# Mutating a nanobody against RaiA

The target was ribosome-associated translation inhibitor RaiA from the Parcubacteria group.

Target sequence: MNIMISGKDFSLTPALKAFVEIKIQKLFHLAPSIQSAKVELDVDRNKHKGDIFRAEISVVMRGTALKAGDKSEHMQSAILRSIEKLSRRVTTLKEKNISSHKRQ

Starting nanobody, numbered sequentially: QVQLQESGGGLVQPGGSLRLSCAASGRLFGNNFMSWFRQAPGKEREFVAVALSGGGSTFYADSVQGRFTVSRDDAKNTVYLQMNSLKPEDTAVYYCAIVEFLSRGKIKDYWGQGTQVTVSS

Modelled complex:
């Protein structure tokens, strides 16, 4: 299981990395065919709204790349919503593959 | 600066319960995670539970899900870990950690010194 986590324009901390890894591990449980995951965390400094945190999560599943992202004033919300979006896309791909196998 | 002090560790029988507390001295200015980690002898430190700020959600490692409950009291800058149905494999030093998200994308970690939990008959 390969999880790559990176932060743009800020340093990641052990506690934040651990939170992300736990949430990604639950996604791997949903779809064991996921080969790898890449998480990009970022901050956008906006003078009108203050800091806006962004999370983007990519997985490779059966040769297909799936991606989801979100933004929030709270990094935890950006991460959680991105994972929720990605989980729905993963589920959709799983259901599509099941239908293909039934065509035999 | 912010300093963390854990308490509530001890010796308990399998099936028993303990409640850990971790109080932060000083002021937290930004959004933060309050979390628990543990380290058993000869093993790497592992994540246990996290409570998000602002009345947010809690999350747990699979090994403790359903048995442990994390909570926080923001007025006291304190995080708690209620540990029920304890097993010998829960034996570890438990660490409190706070991740604070500050302006300009700065992130600070604060760590406690740890409290020993021993589950043995």
């Amino acid at each position: 299981m390969n999880i790559m986590i990176s932060g743009k324009d800020f340093s990641l901390t052990p506690a934040l990395k651990a939170f992300v890894e736990i949430k990604i591990q639950k996604l791997f449980h949903l779809a064991p065919s996921i080969q790898s995951a890449k998480v990009e965390l970022d901050v956008d400094r906006n003078k009108h709204k203050g800091d806006i945190f962004r999370a983007e999560i990519s997985v490779v599943m059966r040769g297909t790349a799936l991606k989801a992202g979100d933004k929030s004033e709270h990094m935890q919300s950006a991460i959680l919503r991105s994972i929720e979006k990605l989980s729905r896309r993963v589920t959709t791909l799983k259901e599509k593959n099941i239908s293909s196998h039934k065509r035999q | 600066q912010v300093q963390l002090q854990e308490s509530g560790g001890g010796l308990v029988q399998p099936g028993g319960s303990l409640r850990l507390s971790c109080a932060a001295s000083g002021r937290l200015f930004g959004n933060n995670f309050m979390s628990w980690f543990r380290q058993a002898p000869g093993k790497e430190r592992e994540f246990v539970a996290v409570a998000l700020s602002g009345g947010g959600s809690t999350f747990y490692a699979d090994s403790v899900q359903g048995r442990f409950t994390v909570s926080r009291d923001d007025a006291k800058n304190t995080v708690y870990l209620q540990m029920n149905s304890l097993k010998p494999e829960d034996t570890a030093v438990y660490y409190c950690a706070i991740v604070e998200f500050l302006s300009r994308g700065k992130i600070k970690d604060y760590w406690g010194q740890g409290t020993q939990v021993t589950v043995s008959s």

All structures and outcomes here came from a prediction model, so real binding may differ.

## Around RaiA's Phe19 and Gln76

Round 1 paired L52Q with V99Q, which the model said weakened the interface. The nanobody's Leu52 in CDR2 had rested against RaiA's Gln76, and its Val99 in CDR3 against RaiA's Ala15. Polar glutamines may have suited these spots poorly, but the variant could not be placed reliably, and neither mutation was tested alone.

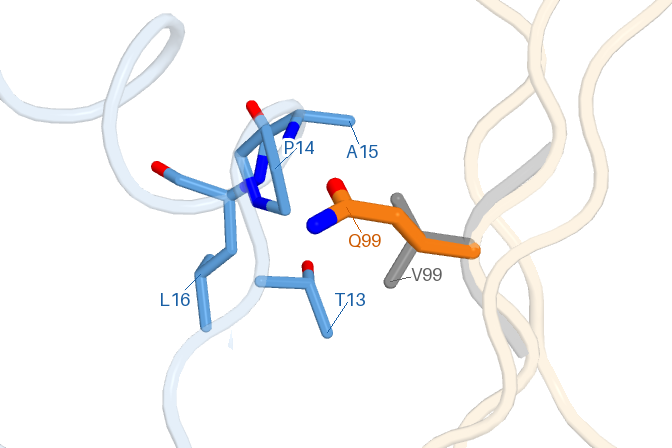
V99Q overlaid on the earlier pose near RaiA's Thr13 to Leu16, with the old side chain gray, the new one orange and target residues blue. Throughout, dashed lines are the polar contacts of just the one model drawn; some don't hold up in repeat predictions, and the text doesn't count them.

Round 2 tried F33Y, and binding was expected to be weaker than the starting design's. Phe33 in CDR1 had touched RaiA's Leu16, Phe19 and Gln76. Tyrosine adds a hydroxyl that could be costly to bury in this largely greasy patch, though no dependable pose emerged to confirm that.

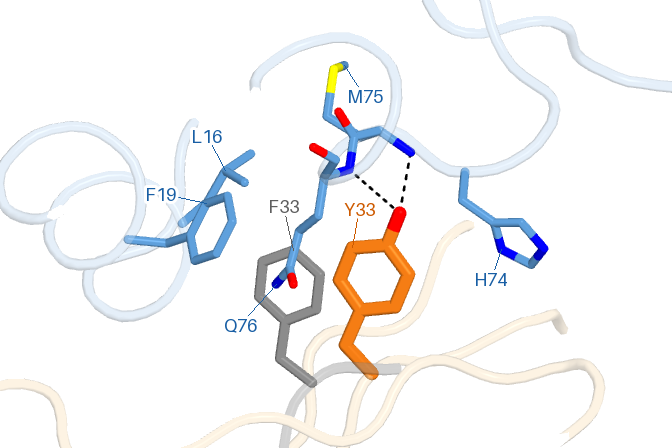
F33Y beside RaiA's Leu16, Phe19 and Gln76.

## CDR3 beside RaiA's Ser11 and Asp51

Round 3 combined S35T and I107V. Predicted binding was stronger, and this became the working design. Nanobody position 35, in CDR1, had no consistent target contact before or after. In CDR3, Ile107 had packed against RaiA's Phe10 and Thr13. Val107 kept both, added RaiA's Ser11 and Leu16, and formed a backbone hydrogen bond to that serine.

The nanobody's Gly105 also switched its backbone hydrogen bonding from RaiA's Asp51 to Ser11. The shorter valine plausibly let the loop settle closer, although this round could not separate the mutations.

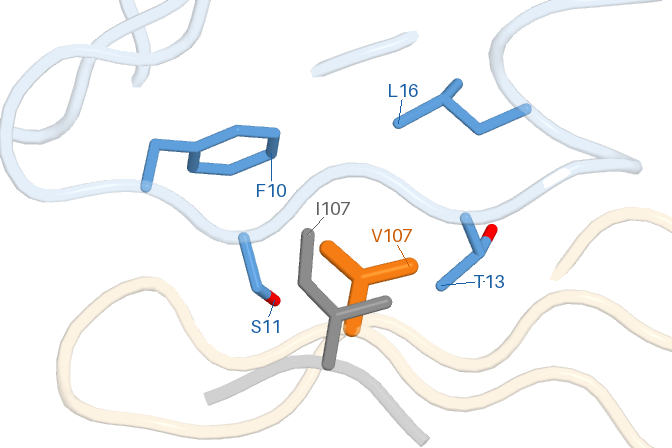
I107V among RaiA's Phe10, Ser11, Thr13 and Leu16.

For V107Y in round 4, predicted binding was much lower. Valine's close fit gave way to a complex the model could not resolve with confidence. An aromatic ring was probably too large for the site.

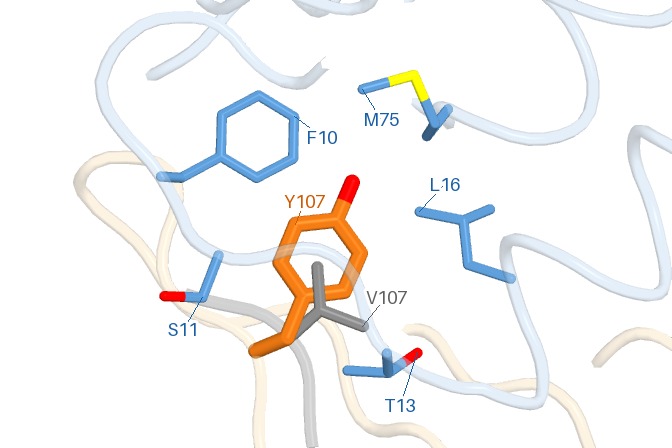
V107Y with RaiA's Phe10, Ser11, Thr13, Leu16 and Met75.

Round 5 introduced S103P, which the model said strengthened the interface, so it joined the working design. Both serine and proline at this CDR3 position only grazed RaiA's Asp51, leaving the gain unexplained by contacts. Proline restricts the backbone and may have steadied the loop in a useful shape.

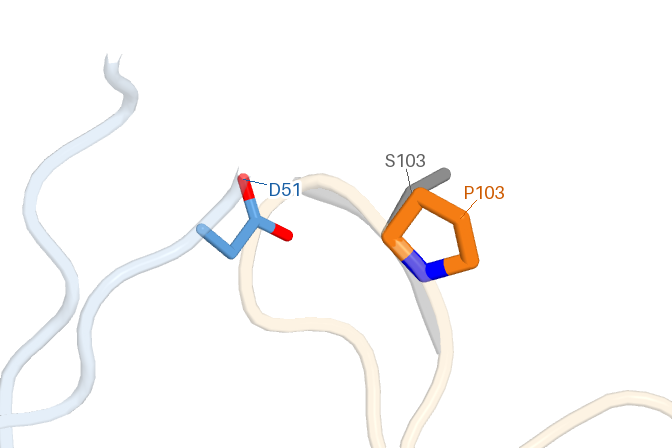
S103P near RaiA's Asp51.

## CDR1 and CDR2 against the helices

With G30S and F33I in round 6, binding was expected to be weaker than the working design's. Nanobody position 30 made no regular contact either way, and Ile33 touched RaiA's Phe19 and Gln76 just as Phe33 had. Farther off, the nanobody's Gly105 and Val107 lost hydrogen bonds to RaiA's Ser11. Replacing a flat ring with a branched chain may have shifted the nanobody, but losing glycine's flexibility could also have mattered.

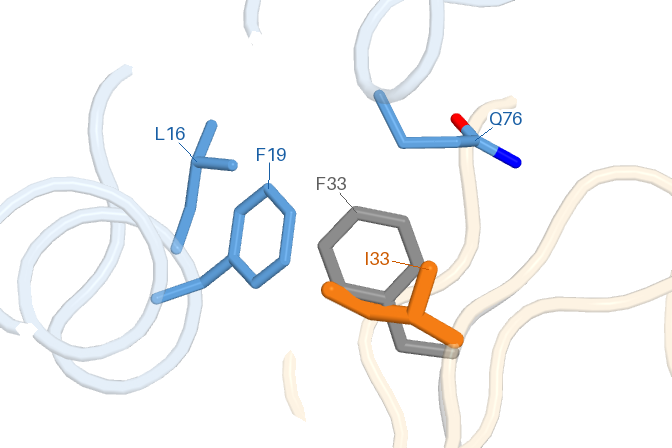
F33I facing RaiA's Leu16, Phe19 and Gln76.

Predicted binding after V50L and L102F in round 7 was far weaker. Position 50 in CDR2 still met RaiA's Phe19, and position 102 in CDR3 still just brushed RaiA's Asp51. However, the nanobody's Asn31 lost RaiA's His74 and Gln76, while its framework Phe37 traded RaiA's Ala15 for Ile22. The added bulk may have tilted the binding face.

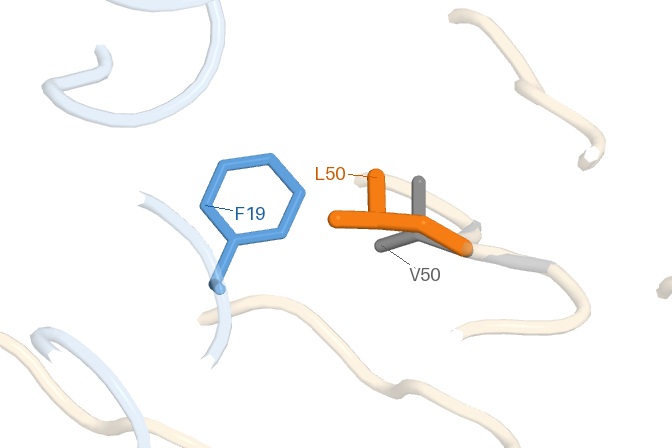
V50L at RaiA's Phe19, with the old binder overlaid on the new pose.

For N31Y with L52V in round 8, computed binding was much lower. Asn31 in CDR1 had leaned on RaiA's His74 and hydrogen-bonded to its Gln76. Tyr31 kept the histidine contact and reached RaiA's Phe53 and Met75 backbone, but gave up the glutamine bond. Val52, like leucine, touched RaiA's Gln76. The lost bond or the shorter CDR2 side chain could have outweighed the new contacts.

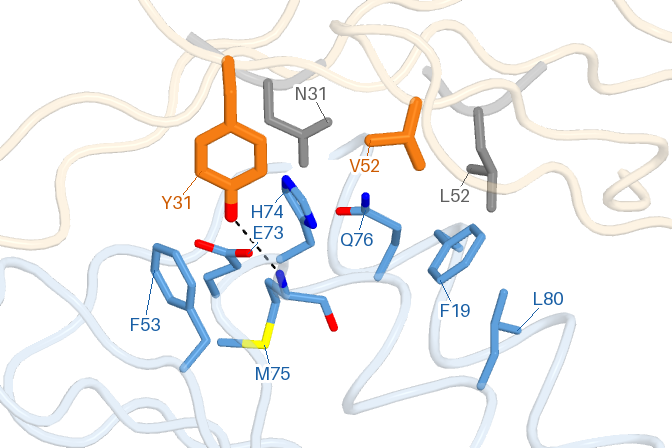
N31Y and L52V near RaiA's Phe19, Phe53, His74, Met75 and Gln76.

## Charged side chains and the hydrophobic face

Round 9 tested K106S, and the model said it greatly weakened the interface. Lys106 in CDR3 had only skimmed RaiA's Ser11, and serine made no lasting contact. Elsewhere, the nanobody's Asn31 lost its bond to RaiA's Gln76, and its Asp109 stopped packing against RaiA's Ala15. The local contacts hardly explained so large a drop, which suggested an indirect effect on the loop.

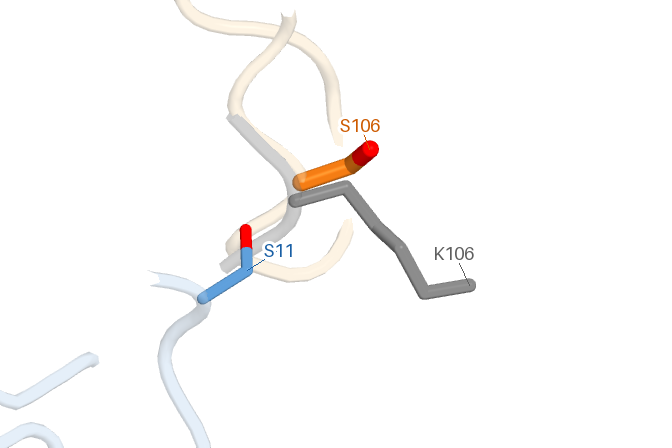
K106S next to RaiA's Ser11.

The round 10 variant, V50T with D109R, was expected to bind far more weakly than the working design. Val50 had sat against RaiA's Phe19, while Asp109 in CDR3 had hydrogen-bonded to RaiA's Thr13 and Ala15 backbone. Aspartate suits the start of a helix, where backbone NH groups are exposed, and arginine's side chain cannot accept those bonds. Threonine also brought a hydroxyl to a nonpolar contact. Either could have hurt, and no trustworthy pose was found.

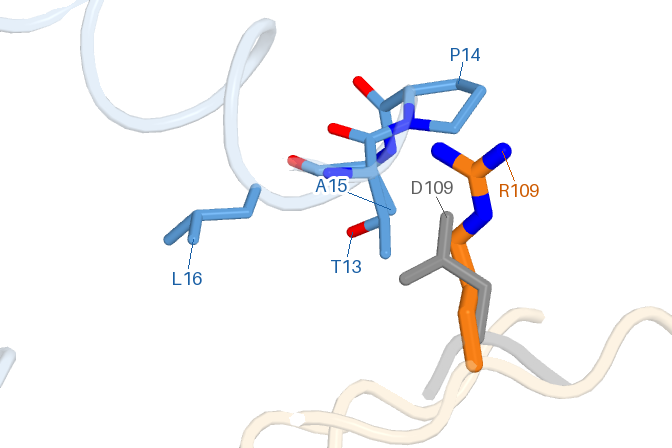
D109R overlaid on the earlier pose, by RaiA's Thr13 to Leu16.

Modelled binding after F33E and F59L in round 11 was far weaker. The nanobody's Phe33 and Phe59 had both contacted RaiA's Phe19, with the latter, in CDR2, also covering RaiA's Lys23 and Leu80. The variant's placement was uncertain, but removing both rings and adding a charge probably disrupted this hydrophobic cluster.

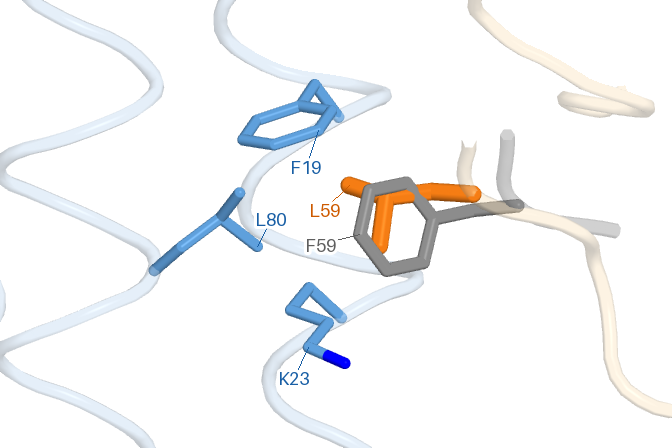
F59L beside RaiA's Phe19, Lys23 and Leu80.

For R104N in round 12, predicted binding was much lower. Arg104 in CDR3 had lain against RaiA's Arg45 despite their like charges, with a backbone hydrogen bond to RaiA's Asp51. Asparagine kept neither contact, and the neighbouring Gly105 lost its main-chain pairing with RaiA's Ser11. Arginine's packing was apparently worth more than any repulsion cost.

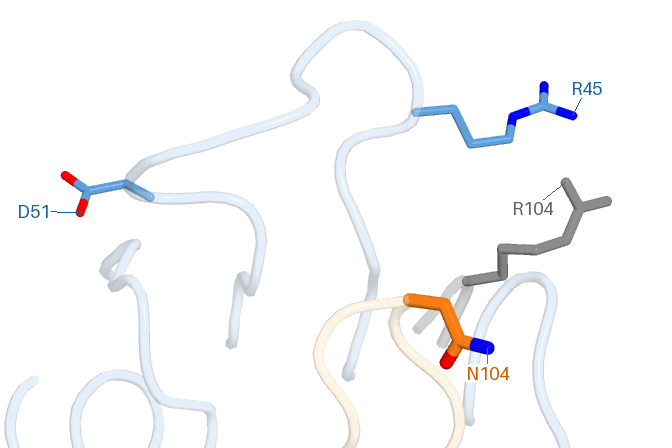
R104N near RaiA's Arg45 and Asp51.

## The helix start at RaiA's Thr13 to Leu16

Round 13 made the mutation D109E, which weakened the modelled interface. Glutamate preserved the hydrogen bonds to RaiA's Thr13 and Ala15 and also touched its Pro14. Yet the nanobody's Gly105 and Val107 lost their bonds to RaiA's Ser11. The charge was unchanged, so the extra length likely nudged CDR3 out of position.

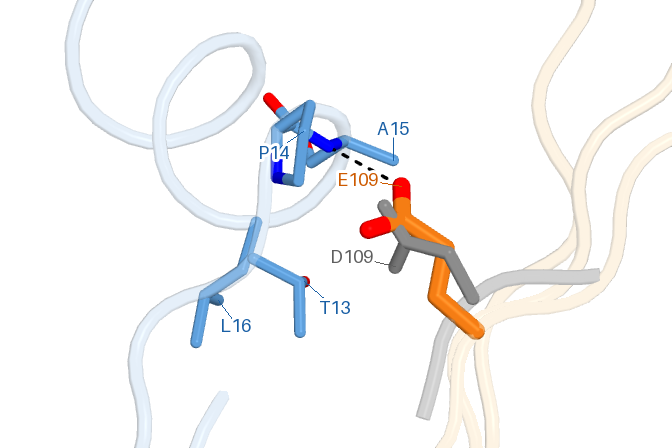
D109E alongside RaiA's Thr13, Pro14, Ala15 and Leu16.

With V99T in round 14, binding was expected to be stronger than the working design's, and the mutation was kept. Val99 had packed against RaiA's Ala15, whereas threonine only lightly touched RaiA's Thr13, Ala15 and Leu16. The new contacts appeared in CDR1, where Asn31 hydrogen-bonded to RaiA's His74, the Asn32 backbone bonded to RaiA's Gln76, and Phe33 reached RaiA's Ala15. A polar residue of about valine's size may have let CDR1 seat better.

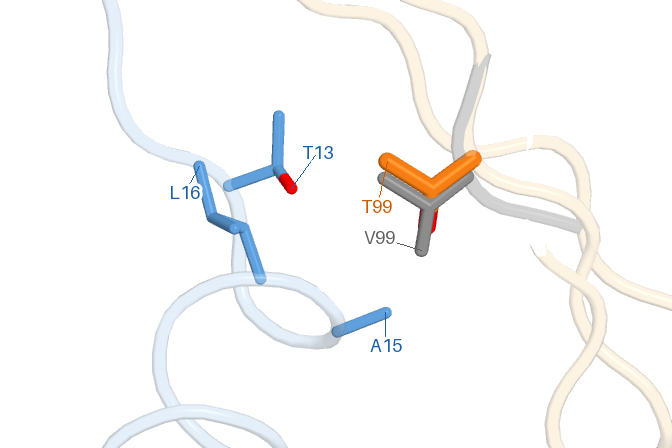
V99T near RaiA's Thr13, Ala15 and Leu16.

## CDR3 along RaiA's Phe10 loop

Predicted binding after V107W in round 15 was far weaker. Tryptophan stretched to RaiA's Phe53 and Met75 but abandoned its Ser11. The nanobody's Phe101 lost RaiA's Phe10 and Leu16, and Phe33 in CDR1 lost RaiA's Phe19. The large ring seemed to crowd out existing packing, consistent with the tyrosine result.

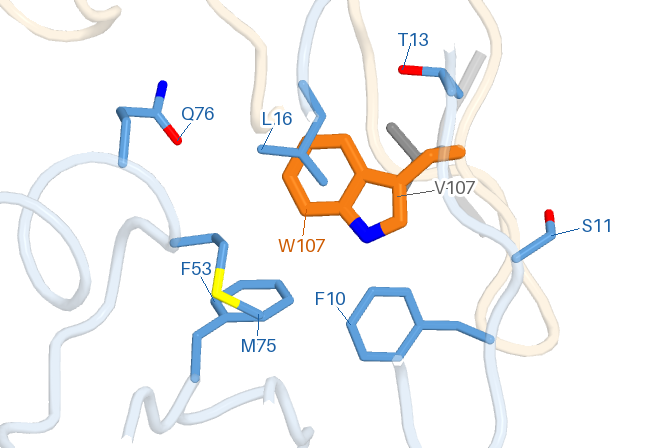
V107W among RaiA's Phe10, Ser11, Leu16, Phe53 and Met75.

For L102F with K106R in round 16, computed binding held about steady, and neither was carried forward. These CDR3 positions remained in marginal contact with RaiA's Asp51 and Ser11, respectively, though the nanobody's Val107 slipped off RaiA's Leu16. Unlike serine, arginine retained lysine's long reach and charge, which may explain the tolerance. The result also pointed to V50L as the likelier problem in round 7, although the backgrounds differed.

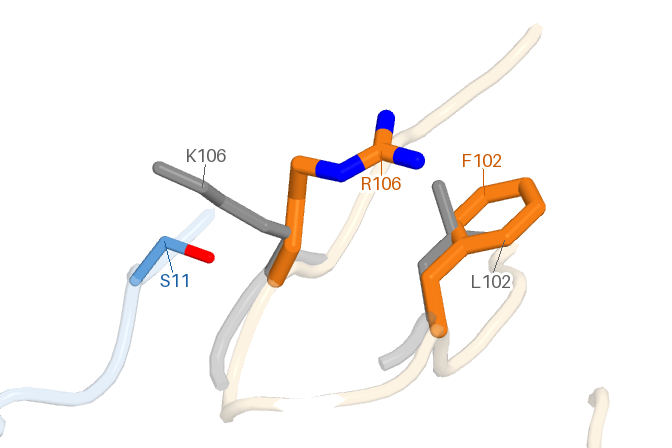
L102F and K106R with RaiA's Ser11.

Round 17 restored isoleucine with V107I, which the model said left the interface about as strong, so valine stayed. Ile107 covered RaiA's Phe10, Thr13 and Leu16 but not its Ser11, and the nanobody's Gly105 returned to RaiA's Asp51. The loop apparently had two comparable arrangements, a reason not to credit round 3's gain to valine alone.

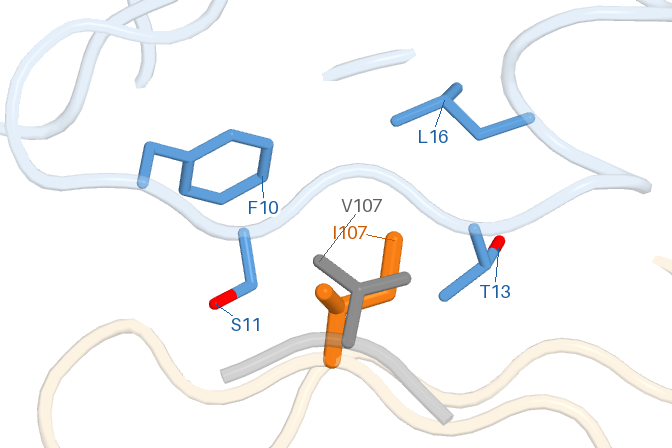
V107I beside RaiA's Phe10, Ser11, Thr13 and Leu16.

## The whole interface

The best design came from round 14 and carried S35T, V99T, S103P and I107V. It was predicted to bind far better than the start, with a confidently modelled interface.

Final nanobody: QVQLQESGGGLVQPGGSLRLSCAASGRLFGNNFMTWFRQAPGKEREFVAVALSGGGSTFYADSVQGRFTVSRDDAKNTVYLQMNSLKPEDTAVYYCAITEFLPRGKVKDYWGQGTQVTVSS

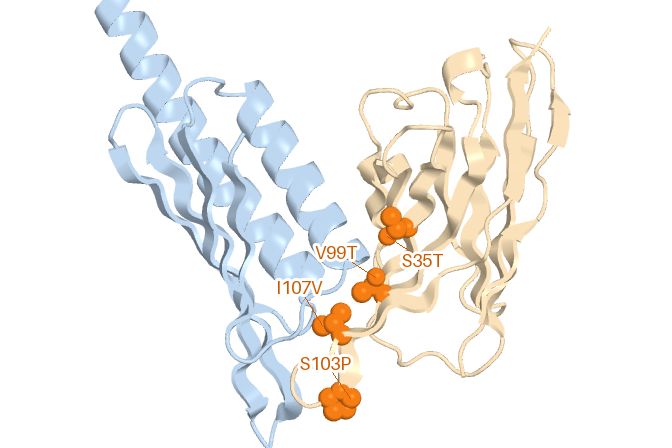
The final complex, with RaiA pale blue, the nanobody pale orange and side chains changed from the start as orange spheres.

The predictions favored a hydrophobic face over RaiA's helices. The nanobody's Phe33, Val50, Leu52 and Phe59 surrounded RaiA's Phe19, while framework Phe37 and Phe47 covered RaiA's Ala15, Ala18 and Ile22. Phe101 in CDR3 met RaiA's Phe10, Leu16, Phe53 and Met75. Polar anchors completed the site, with the nanobody's Asn31 at RaiA's Glu73 and His74, its Asp109 at the helix start, and its Asp62 in a salt bridge with RaiA's Lys26.

Within CDR3, the model preferred threonine at 99, proline at 103, arginine at 104, a long positive side chain at 106, and valine or isoleucine at 107, with Gly105 supplying backbone hydrogen bonds. It disfavored aromatic rings at 107, longer side chains at 109, and shorter neutral ones at 104 or 106. Every variant that replaced the nanobody's Phe33, Val50, Leu52 or Phe59 was also predicted to bind more weakly, though most of those changes came in pairs.